Target, ORF060 from Bacilli: MDTNKLKSKLVYNKIDPSTLLDSLKEKGINISKSSYYKRMRGEVEFSLSEIRSIADILELTPEEIMDIFFN

Starting antibody Fv: VH: QVQLVQSGAEVKKPGASVKLSCKASGFTFTDYGMSWVRQAPGQGLEWMGEIYPGIDGANYAQKFQGRVTITADTSTSTAYMELSSLRSEDTAVYYCARLETLRDRGRSRRLFKAFISWGQGTLVTVSS VL: DIQMTQSPSSLSASVGDKVTITCHASQGINNELAWYQQKPGKAPKPLIYAASTLQSGVPSRFSGGGSGADYTLTISSLQPEDFATYYCQQFKRYSSTFGQGTKVEIK

This is the structural model for those sequences.
């Protein structure tokens, strides 16, 4: 995962951690704050369902999904 | 209770820099964006930029790019704004505000932004 | 950056009047807009978010409308405490620009 590209997309779209976690919870994905920060530090990988939900929230193109999560 | 407490008034000469602080309490600092907004005497509100402490990223208004630096210290829950190369037109009240995420009360389940919590403002006077 | 243009810049009205303030964005902002009230010497107070949703504690005489690039703030029956300056703000992208403000004066 390219963490810097993901962070840039979050900041550009004004999606702080509270917004992201609340949006994921709305999609049925419950991630604790500590688990979120482990993923953002690259210590744990996002699951495929988490990636799909993040891509929906950020309106990522298939190319952007590959560039960020599958590089 | 959310509180944003800003540093005290500053008097500066042209060409100097100023660094203002905004100490947050009543919420998890790293969960939210924090913005800086200024208002010159008798003028409107002007968005300067923002920081996302939990993401370690910032956005800047084009007008201030290169002159403004917004930072955060997560250990003290404090946001900072530094404006360099001060001019008389930089005389203003500077506010910090927390970027709030709100769910639409209608049938849309979209999330929207607003500034609900504001600091008290800090007057910066730039004069020779 | 998205430019926000408010109209009018100022107005005078009597208690009980209906007041309408407009805000035009330089591109569509999909209801990502808030309205604020500011009294002299005070920080701005949020009134409306998501173009039309009243913030908690805001009187029902305030309402928001519009879509796309054009939005309105309406005060259905102006009260003496509504003497203030009003601002719109967009949150569409990384910048969060304000309109220039509308000063409402009570006759």
């Amino acid at each position: 995962m390219d963490t810097n590209k993901l962070k840039s997309k979050l900041v550009y779209n004004k999606i702080d951690p509270s917004t992201l976690l609340d949006s994921l919870k709305e999609k049925g994905i419950n991630i604790s704050k500590s688990s979120y920060y482990k993923r953002m530090r690259g210590e744990v990988e996002f699951s495929l369902s988490e990636i799909r939900s993040i891509a929906d929230i950020l309106e990522l193109t298939p190319e952007e999904i590959m560039d960020i999560f599958f590089n | 209770q959310v509180q944003l407490v800003q540093s005290g008034a500053e008097v500066k000469k042209p060409g100097a820099s100023v660094k203002l602080s905004c100490k947050a309490s009543g919420f998890t600092f790293t969960d939210y964006g924090m913005s800086w907004v200024r208002q010159a005497p008798g003028q409107g509100l002007e968005w300067m930029g923002e920081i996302y402490p939990g993401i370690d990223g910032a956005n800047y208004a084009q007008k201030f790019q290169g002159r403004v630096t917004i930072t955060a210290d997560t250990s003290t829950s404090t946001a900072y704004m530094e404006l360099s190369s001060l001019r008389s037109e930089d005389t203003a009240v500077y506010y910090c505000a927390r970027l709030e995420t709100l769910r639409d009360r209608g049938r849309s389940r979209r999330l929207f932004k607003a500034f609900i919590s504001w600091g008290q403002g800090t007057l910066v006077t730039v004069s020779s | 950056d998205i430019q926000m243009t408010q109209s009018p810049s100022s107005l005078s009205a009597s208690v009980g009047d209906k007041v309408t303030i407009t805000c035009h964005a330089s591109q569509g902002i999909n209801n990502e807009l808030a309205w604020y009230q500011q009294k002299p010497g005070k920080a701005p107070k949020p009134l409306i978010y998501a173009a039309s949703t009243l913030q908690s504690g805001v009187p029902s005489r305030f309402s928001g409308g519009g879509s796309g690039a054009d939005y309105t703030l309406t005060i259905s029956s102006l009260q003496p405490e509504d003497f203030a300056t009003y601002y719109c703000q967009q949150f569409k992208r990384y910048s969060s620009t304000f309109g220039q403000g509308t000063k409402v004066e009570i006759k």

The site centers on the target's Lys14–Ile15–Asp16 loop. Helices contribute Lys7, Leu10 to Asn13, Pro17 to Thr19, Asp22, Ser23, Glu26, Lys33 and Tyr37. Antibody residues are marked HC (heavy chain) or LC (light chain) and numbered sequentially along each chain; unmarked residues are the target's.

All structures and binding effects here are predictions, not measurements. Each round modifies the current lead, initially the starting Fv, which changes only where stated.

## Round 1

Problem: HC Tyr32 rests against Ser18, and LC Phe91 grazes Lys14. Does HC Tyr32His + LC Phe91Met affect binding?

Solution: It doesn't appear to; predicted binding is about the same. The histidine brushes Asp16 and Ser18, the methionine grazes Lys14, and LC Arg93 gains a salt bridge to Glu59. Neither original ring seems essential.

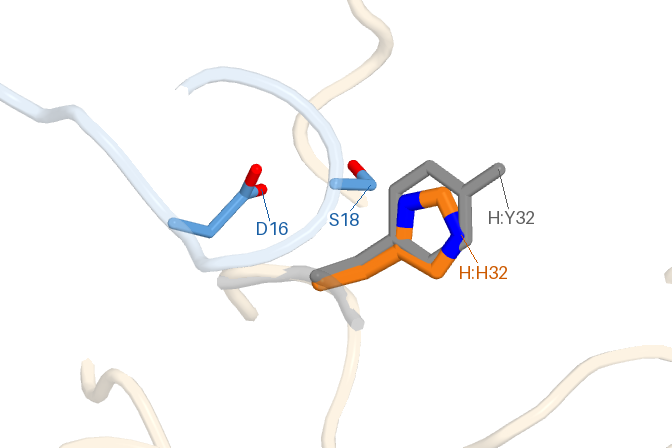
HC Tyr32His near Asp16 and Ser18, with the old side chain gray, the new one orange and target residues blue. The close-ups each come from a single predicted structure, whose polar contacts are dashed; the text goes by what most predictions agree on, which may be fewer bonds.

## Round 2

Problem: HC Tyr32 contacts Ser18, while HC Gly54 lies just within reach of Pro17 and Tyr37. What happens with HC Tyr32Met + Gly54Leu?

Solution: Predicted binding gets much weaker, and no reliable complex emerges. Leucine may not fit where glycine sat, though the methionine could also contribute.

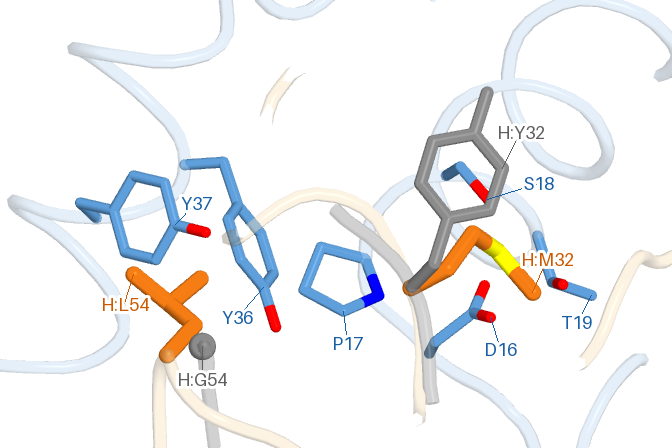
HC Tyr32Met + Gly54Leu overlaid on the earlier pose, near Pro17, Ser18 and Tyr37.

## Round 3

Problem: HC Asp31 hydrogen-bonds to Ser18 through its backbone and forms a salt bridge with Lys33; HC Gly57 skims Val11. Does HC Asp31Tyr + Gly57Asp weaken binding?

Solution: Yes, sharply in the prediction, leaving the pose uncertain. Tyrosine cannot keep the salt bridge, and aspartate brings charge beside hydrophobic Val11. Either could be responsible.

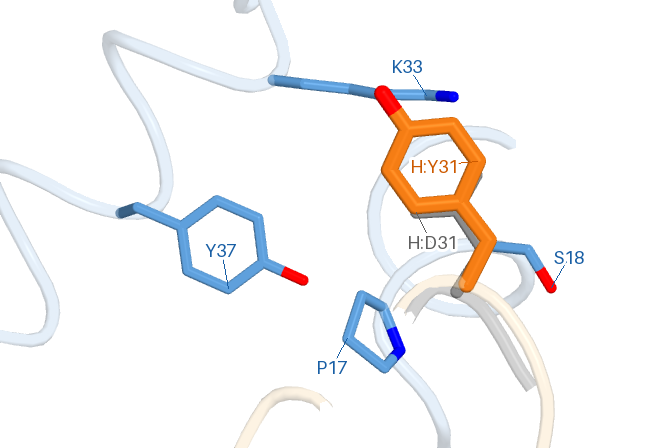
HC Asp31Tyr overlaid on the earlier pose, near Ser18 and Lys33.

## Round 4

Problem: HC Tyr52 lies against Val11, Lys14 and Asp16, and LC Ser95 grazes Lys14. Does HC Tyr52Arg + LC Ser95Leu affect binding?

Solution: It seems to: predicted binding weakens greatly, with no dependable pose. Arginine trades an aromatic face for positive charge near Lys14, plausibly a poor exchange, and the leucine may add crowding.

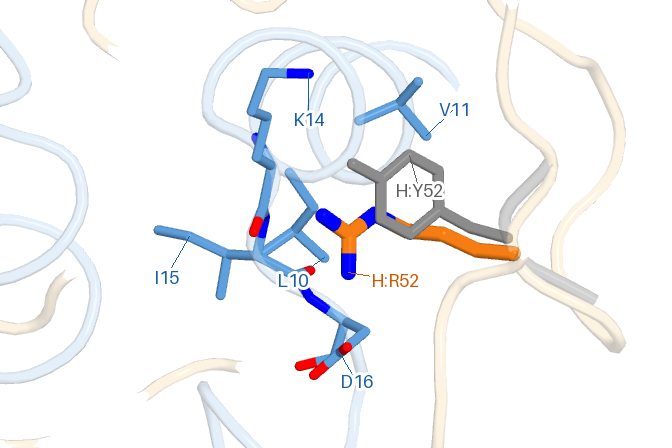
HC Tyr52Arg overlaid on the earlier pose, near Val11, Lys14 and Asp16.

## Round 5

Problem: HC Gly33 makes a backbone hydrogen bond to Asp16. HC Asn59 contacts Val11 and hydrogen-bonds to its backbone. What happens with HC Gly33Ile + Asn59Phe?

Solution: Modelled binding falls steeply, and the antibody cannot be placed reliably. Isoleucine may obstruct the approach to Asp16, while phenylalanine lacks the hydrogen-bonding amide.

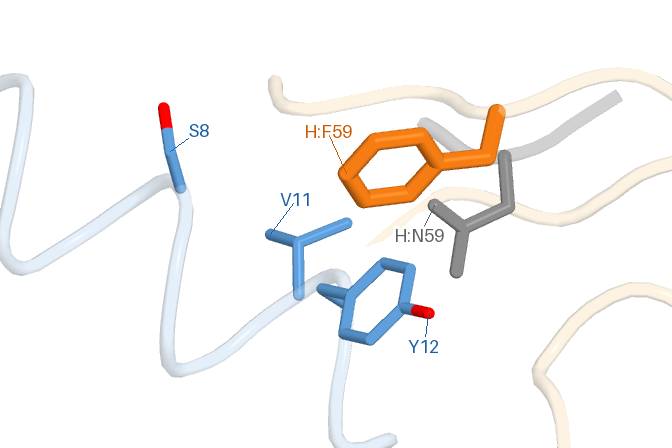
HC Asn59Phe overlaid on the earlier pose, near Val11 and Tyr12.

## Round 6

Problem: HC Arg103 forms salt bridges with Asp22 and Glu26. LC Tyr94 leans on Tyr12, and its backbone hydrogen-bonds to Tyr12 and Lys14. Does HC Arg103Thr + LC Tyr94Leu weaken binding?

Solution: Yes, the predicted loss is large, and the pose is unresolved. Leucine can still offer backbone bonds, but threonine cannot form salt bridges, making it the likelier cause.

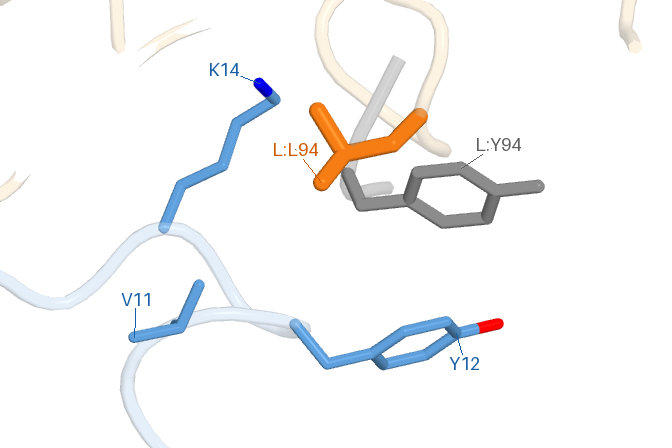
LC Tyr94Leu overlaid on the earlier pose, near Tyr12 and Lys14.

## Round 7

Problem: HC Ala58 only skims Val11, as LC Ser95 does Lys14. Does HC Ala58Leu + LC Ser95Ala affect binding?

Solution: It seems to: computed binding is far weaker, without a trustworthy complex. Such slight contacts do not explain the loss; a change in loop shape is possible.

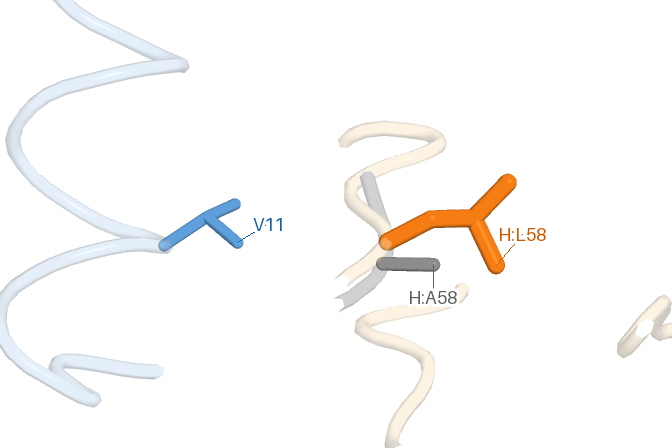
HC Ala58Leu overlaid on the earlier pose, near Val11.

## Round 8

Problem: HC Thr28 brushes Lys33, and HC Asp31 engages both Ser18 and Lys33. What happens with HC Thr28Trp + Asp31Glu?

Solution: Predicted binding gets much weaker, and the arrangement is uncertain. Glutamate preserves the charge, so its extra length or tryptophan's bulk may be at fault.

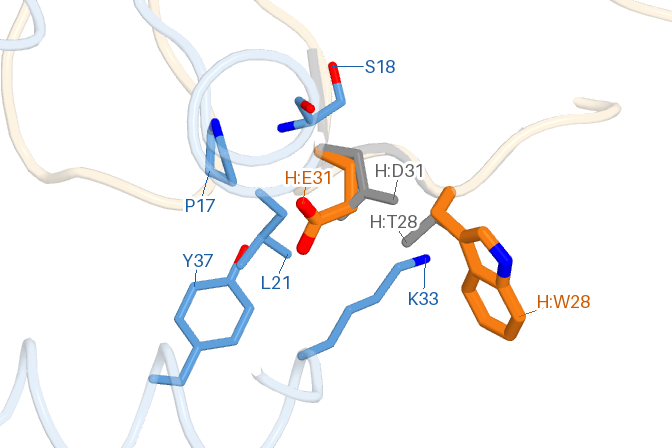
HC Thr28Trp + Asp31Glu overlaid on the earlier pose, near Ser18 and Lys33.

## Round 9

Problem: HC Tyr32 meets Ser18, and HC Arg109 forms a salt bridge with Glu26. Does HC Tyr32Asn + Arg109His weaken binding?

Solution: Yes, markedly in the model, which yields no convincing pose. Shorter and mostly neutral, histidine probably forfeits the salt bridge. Losing the ring at HC 32 may also matter.

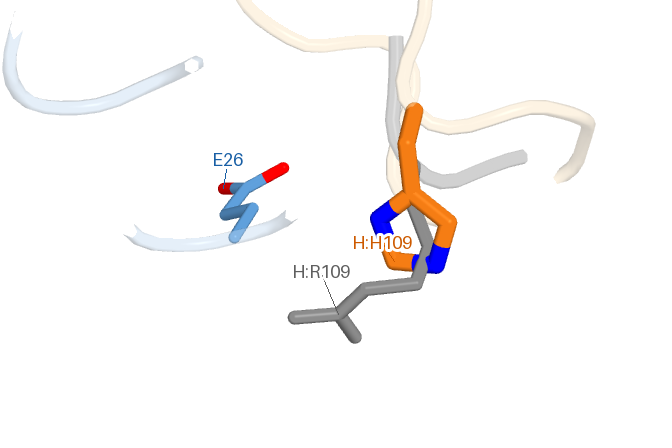
HC Arg109His near Glu26.

## Round 10

Problem: HC Gly33 hydrogen-bonds to Asp16 through its backbone, and HC Leu99 lightly touches Lys14 and Asp16. Does HC Gly33Asn + Leu99Phe affect binding?

Solution: It seems to: predicted binding drops heavily, and no clear pose remains. Both substitutions add volume beside the target loop, suggesting limited room there.

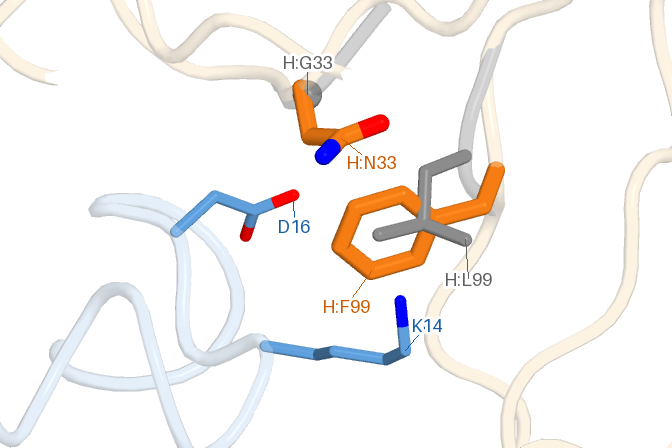
HC Gly33Asn + Leu99Phe overlaid on the earlier pose, near Lys14 and Asp16.

## Round 11

Problem: HC Tyr52 covers Val11, Lys14 and Asp16, while HC Leu111 grazes Thr19, Asp22 and Ser23. What happens with HC Tyr52Phe + Leu111Ile?

Solution: Predicted binding improves, and this becomes the current lead. Phenylalanine keeps all three contacts, so the hydroxyl looks dispensable; isoleucine brushes Ile15, Thr19 and Ser23. HC Leu99 settles against Lys14, although LC Arg93 and LC Tyr94 each lose an interaction with Tyr12. Closer nonpolar packing around Lys14 may explain the pair's gain.

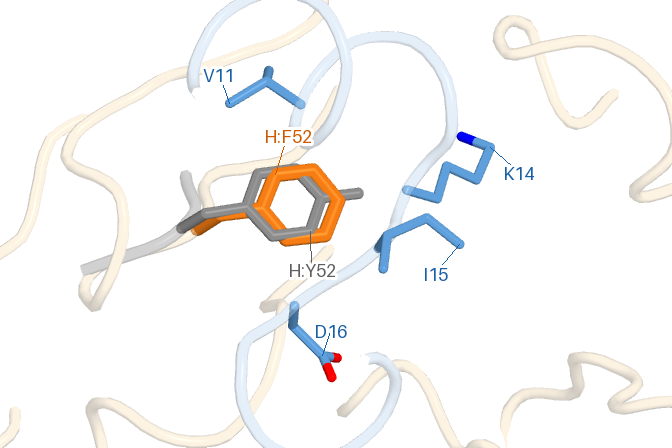
HC Tyr52Phe near Val11, Lys14 and Asp16.

## Round 12

Problem: HC Ile55 nestles among Lys7, Leu10, Val11 and Pro17, and HC Asn59 hydrogen-bonds to Val11's backbone. Does HC Ile55Phe + Asn59Leu weaken binding?

Solution: Yes, severely in the prediction, with no credible pose. The ring may be too large for this patch, and leucine, like phenylalanine in round 5, removes HC Asn59's amide.

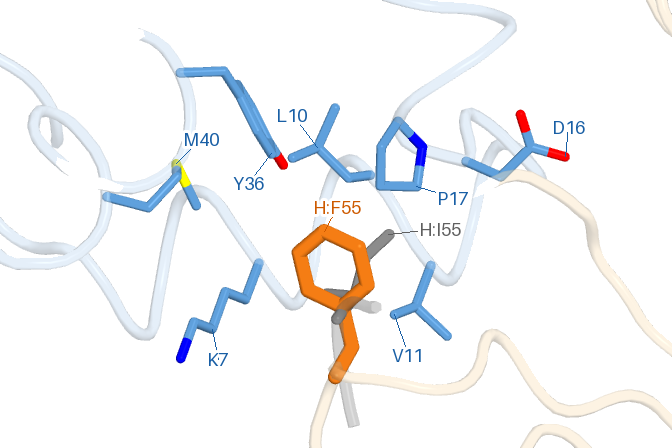
HC Ile55Phe overlaid on the earlier pose, near Lys7, Leu10, Val11 and Pro17.

## Round 13

Problem: HC Ile111 brushes Ile15, Thr19 and Ser23. HC Lys113 hydrogen-bonds to Thr19 and Lys14's backbone. Does HC Ile111Lys + Lys113Gly affect binding?

Solution: It seems to: modelled binding weakens greatly. The new lysine rests on Thr19, but glycine makes no lasting contact. The light chain regains its Tyr12 interactions, while HC Asp31 and HC Tyr32 loosen from Ser18 and HC Leu99 from Lys14. Removing a large side chain beside the target loop is a plausible cause.

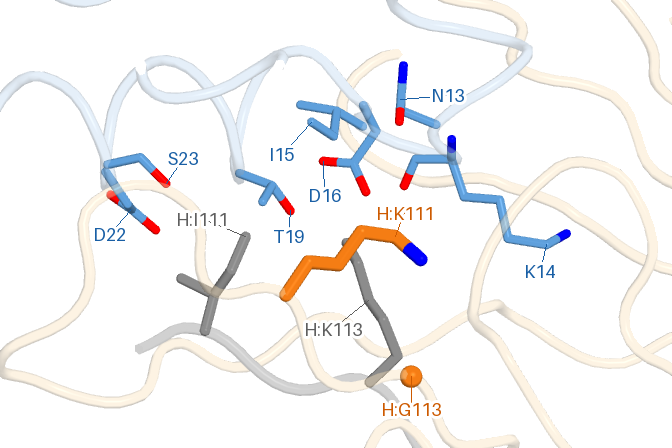
HC Ile111Lys + Lys113Gly near Lys14, Ile15 and Thr19.

## Round 14

Problem: HC Tyr32 contacts Ser18, and HC Glu50 lies against Lys14, forming a salt bridge. What happens with HC Tyr32Glu + Glu50Asn?

Solution: Computed binding gets far weaker, and the pose is undetermined. Lys14 loses its charge partner, and the new glutamate may repel Asp16; their effects cannot be separated.

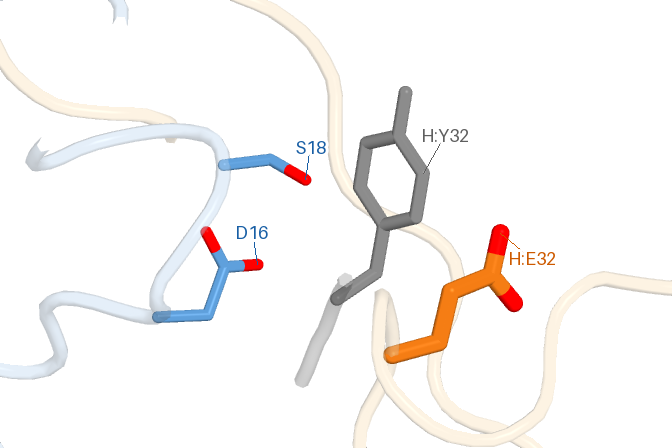
HC Tyr32Glu near Asp16 and Ser18.

## Round 15

Problem: HC Thr101 touches and hydrogen-bonds to Thr19. LC Tyr94 leans on Tyr12, with a backbone bond to Lys14. Does HC Thr101Ser + LC Tyr94Gly weaken binding?

Solution: No, it strengthens predicted binding, and both substitutions enter the current lead. Serine retains the Thr19 interactions. Glycine keeps the Lys14 bond and restores the backbone bond to Tyr12, which LC Arg93 again contacts. HC Asp31 and HC Tyr32 lose some contacts around Ser18 and Lys33. Glycine's flexibility may help the light-chain backbone fit, though serine could share the credit.

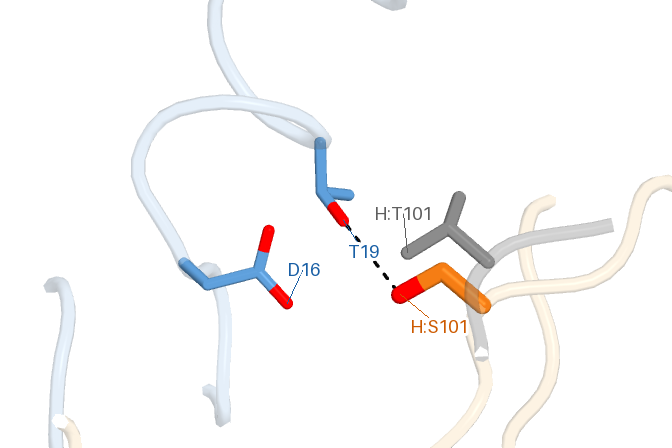
HC Thr101Ser near Asp16 and Thr19.

## Round 16

Problem: HC Lys113 now contacts Lys14, hydrogen-bonds to its backbone and pairs with Asp16. LC Arg93 touches Tyr12, hydrogen-bonds to Asn13 and pairs with Glu59. Does HC Lys113Trp + LC Arg93Tyr affect binding?

Solution: It seems to: predicted binding improves, and the current lead takes both. Tryptophan keeps both Lys14 interactions, while tyrosine retains only the Tyr12 contact. HC Arg103 gains a hydrogen bond to Ser23, and LC Ser95 takes over LC Gly94's backbone bond to Lys14. Aromatic packing may outweigh the two lost salt bridges.

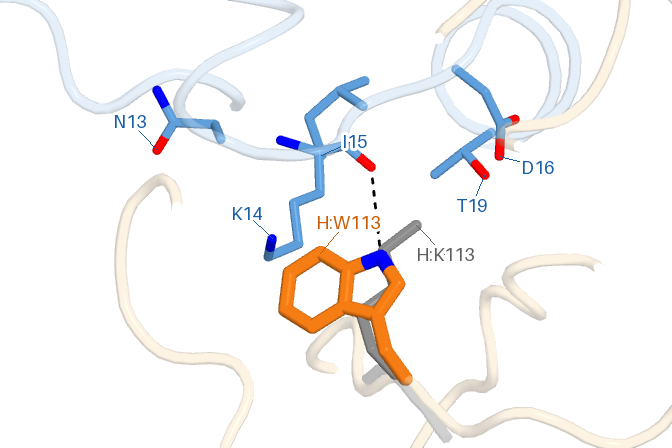
HC Lys113Trp near Lys14, Asp16 and Thr19.

## Round 17

Problem: HC Phe52 lies against Val11, Lys14 and Asp16, and LC Phe91 grazes Lys14. What happens with HC Phe52Leu + LC Phe91Leu?

Solution: Predicted binding gets much weaker. HC Leu52 exchanges Val11 for Ile15, and LC Leu91 still grazes Lys14. LC Tyr93 leaves Tyr12, and the Lys14 backbone bond returns from LC Ser95 to LC Gly94. Since LC 91 tolerated methionine in round 1, losing the HC 52 ring is the likelier cause.

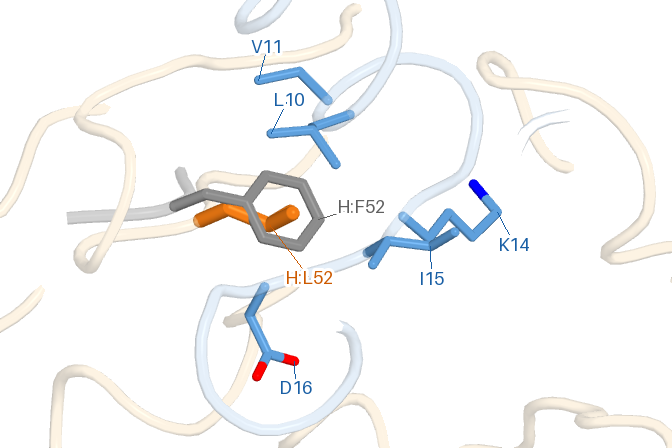
HC Phe52Leu near Val11, Lys14, Ile15 and Asp16.

## What the target wants

The best design comes from round 16 and is predicted to bind far better than the start, with a confidently modelled interface. It carries HC Tyr52Phe + Thr101Ser + Leu111Ile + Lys113Trp and LC Arg93Tyr + Tyr94Gly.

Final sequence: VH: QVQLVQSGAEVKKPGASVKLSCKASGFTFTDYGMSWVRQAPGQGLEWMGEIFPGIDGANYAQKFQGRVTITADTSTSTAYMELSSLRSEDTAVYYCARLESLRDRGRSRRIFWAFISWGQGTLVTVSS VL: DIQMTQSPSSLSASVGDKVTITCHASQGINNELAWYQQKPGKAPKPLIYAASTLQSGVPSRFSGGGSGADYTLTISSLQPEDFATYYCQQFKYGSSTFGQGTKVEIK

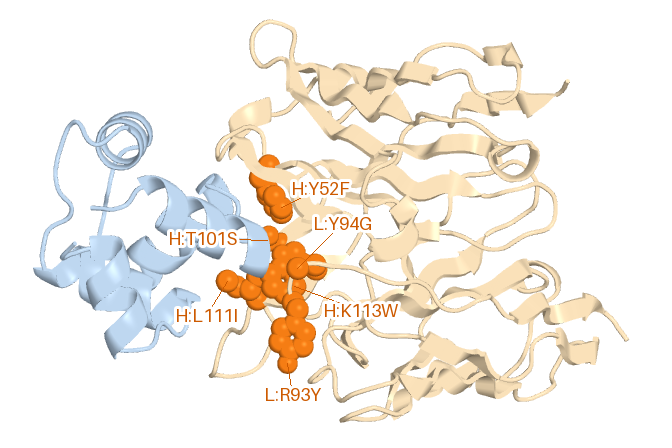
The final complex, with the target pale blue, the antibody pale orange and substituted side chains as orange spheres.

Substitutions came in pairs, so individual preferences are inferences. The predictions favor surrounding Lys14 with aromatics at HC 52 and HC 113, leucine at HC 99 and an acid at HC 50. The Val11 patch suits HC Ile55 for nonpolar contact and HC Asn59 for hydrogen bonding. Thr19 takes a small hydroxyl at HC 101, alongside HC Ile111.

Charge pairing is favored elsewhere: HC Arg103 with Asp22 and Glu26, HC Arg109 with Glu26, and HC Asp31 with Lys33. On the light chain, LC Tyr93 meets Tyr12, while the backbones of LC Gly94 and LC Ser95 hydrogen-bond to Tyr12 and Lys14.

The predictions argue against enlarging HC Gly33, Gly54, Gly57 or Ala58, replacing LC Ser95, removing the ring at HC 52 or the bulk at HC 113, and giving up the salt bridges to Lys14, Asp22, Glu26 or Lys33.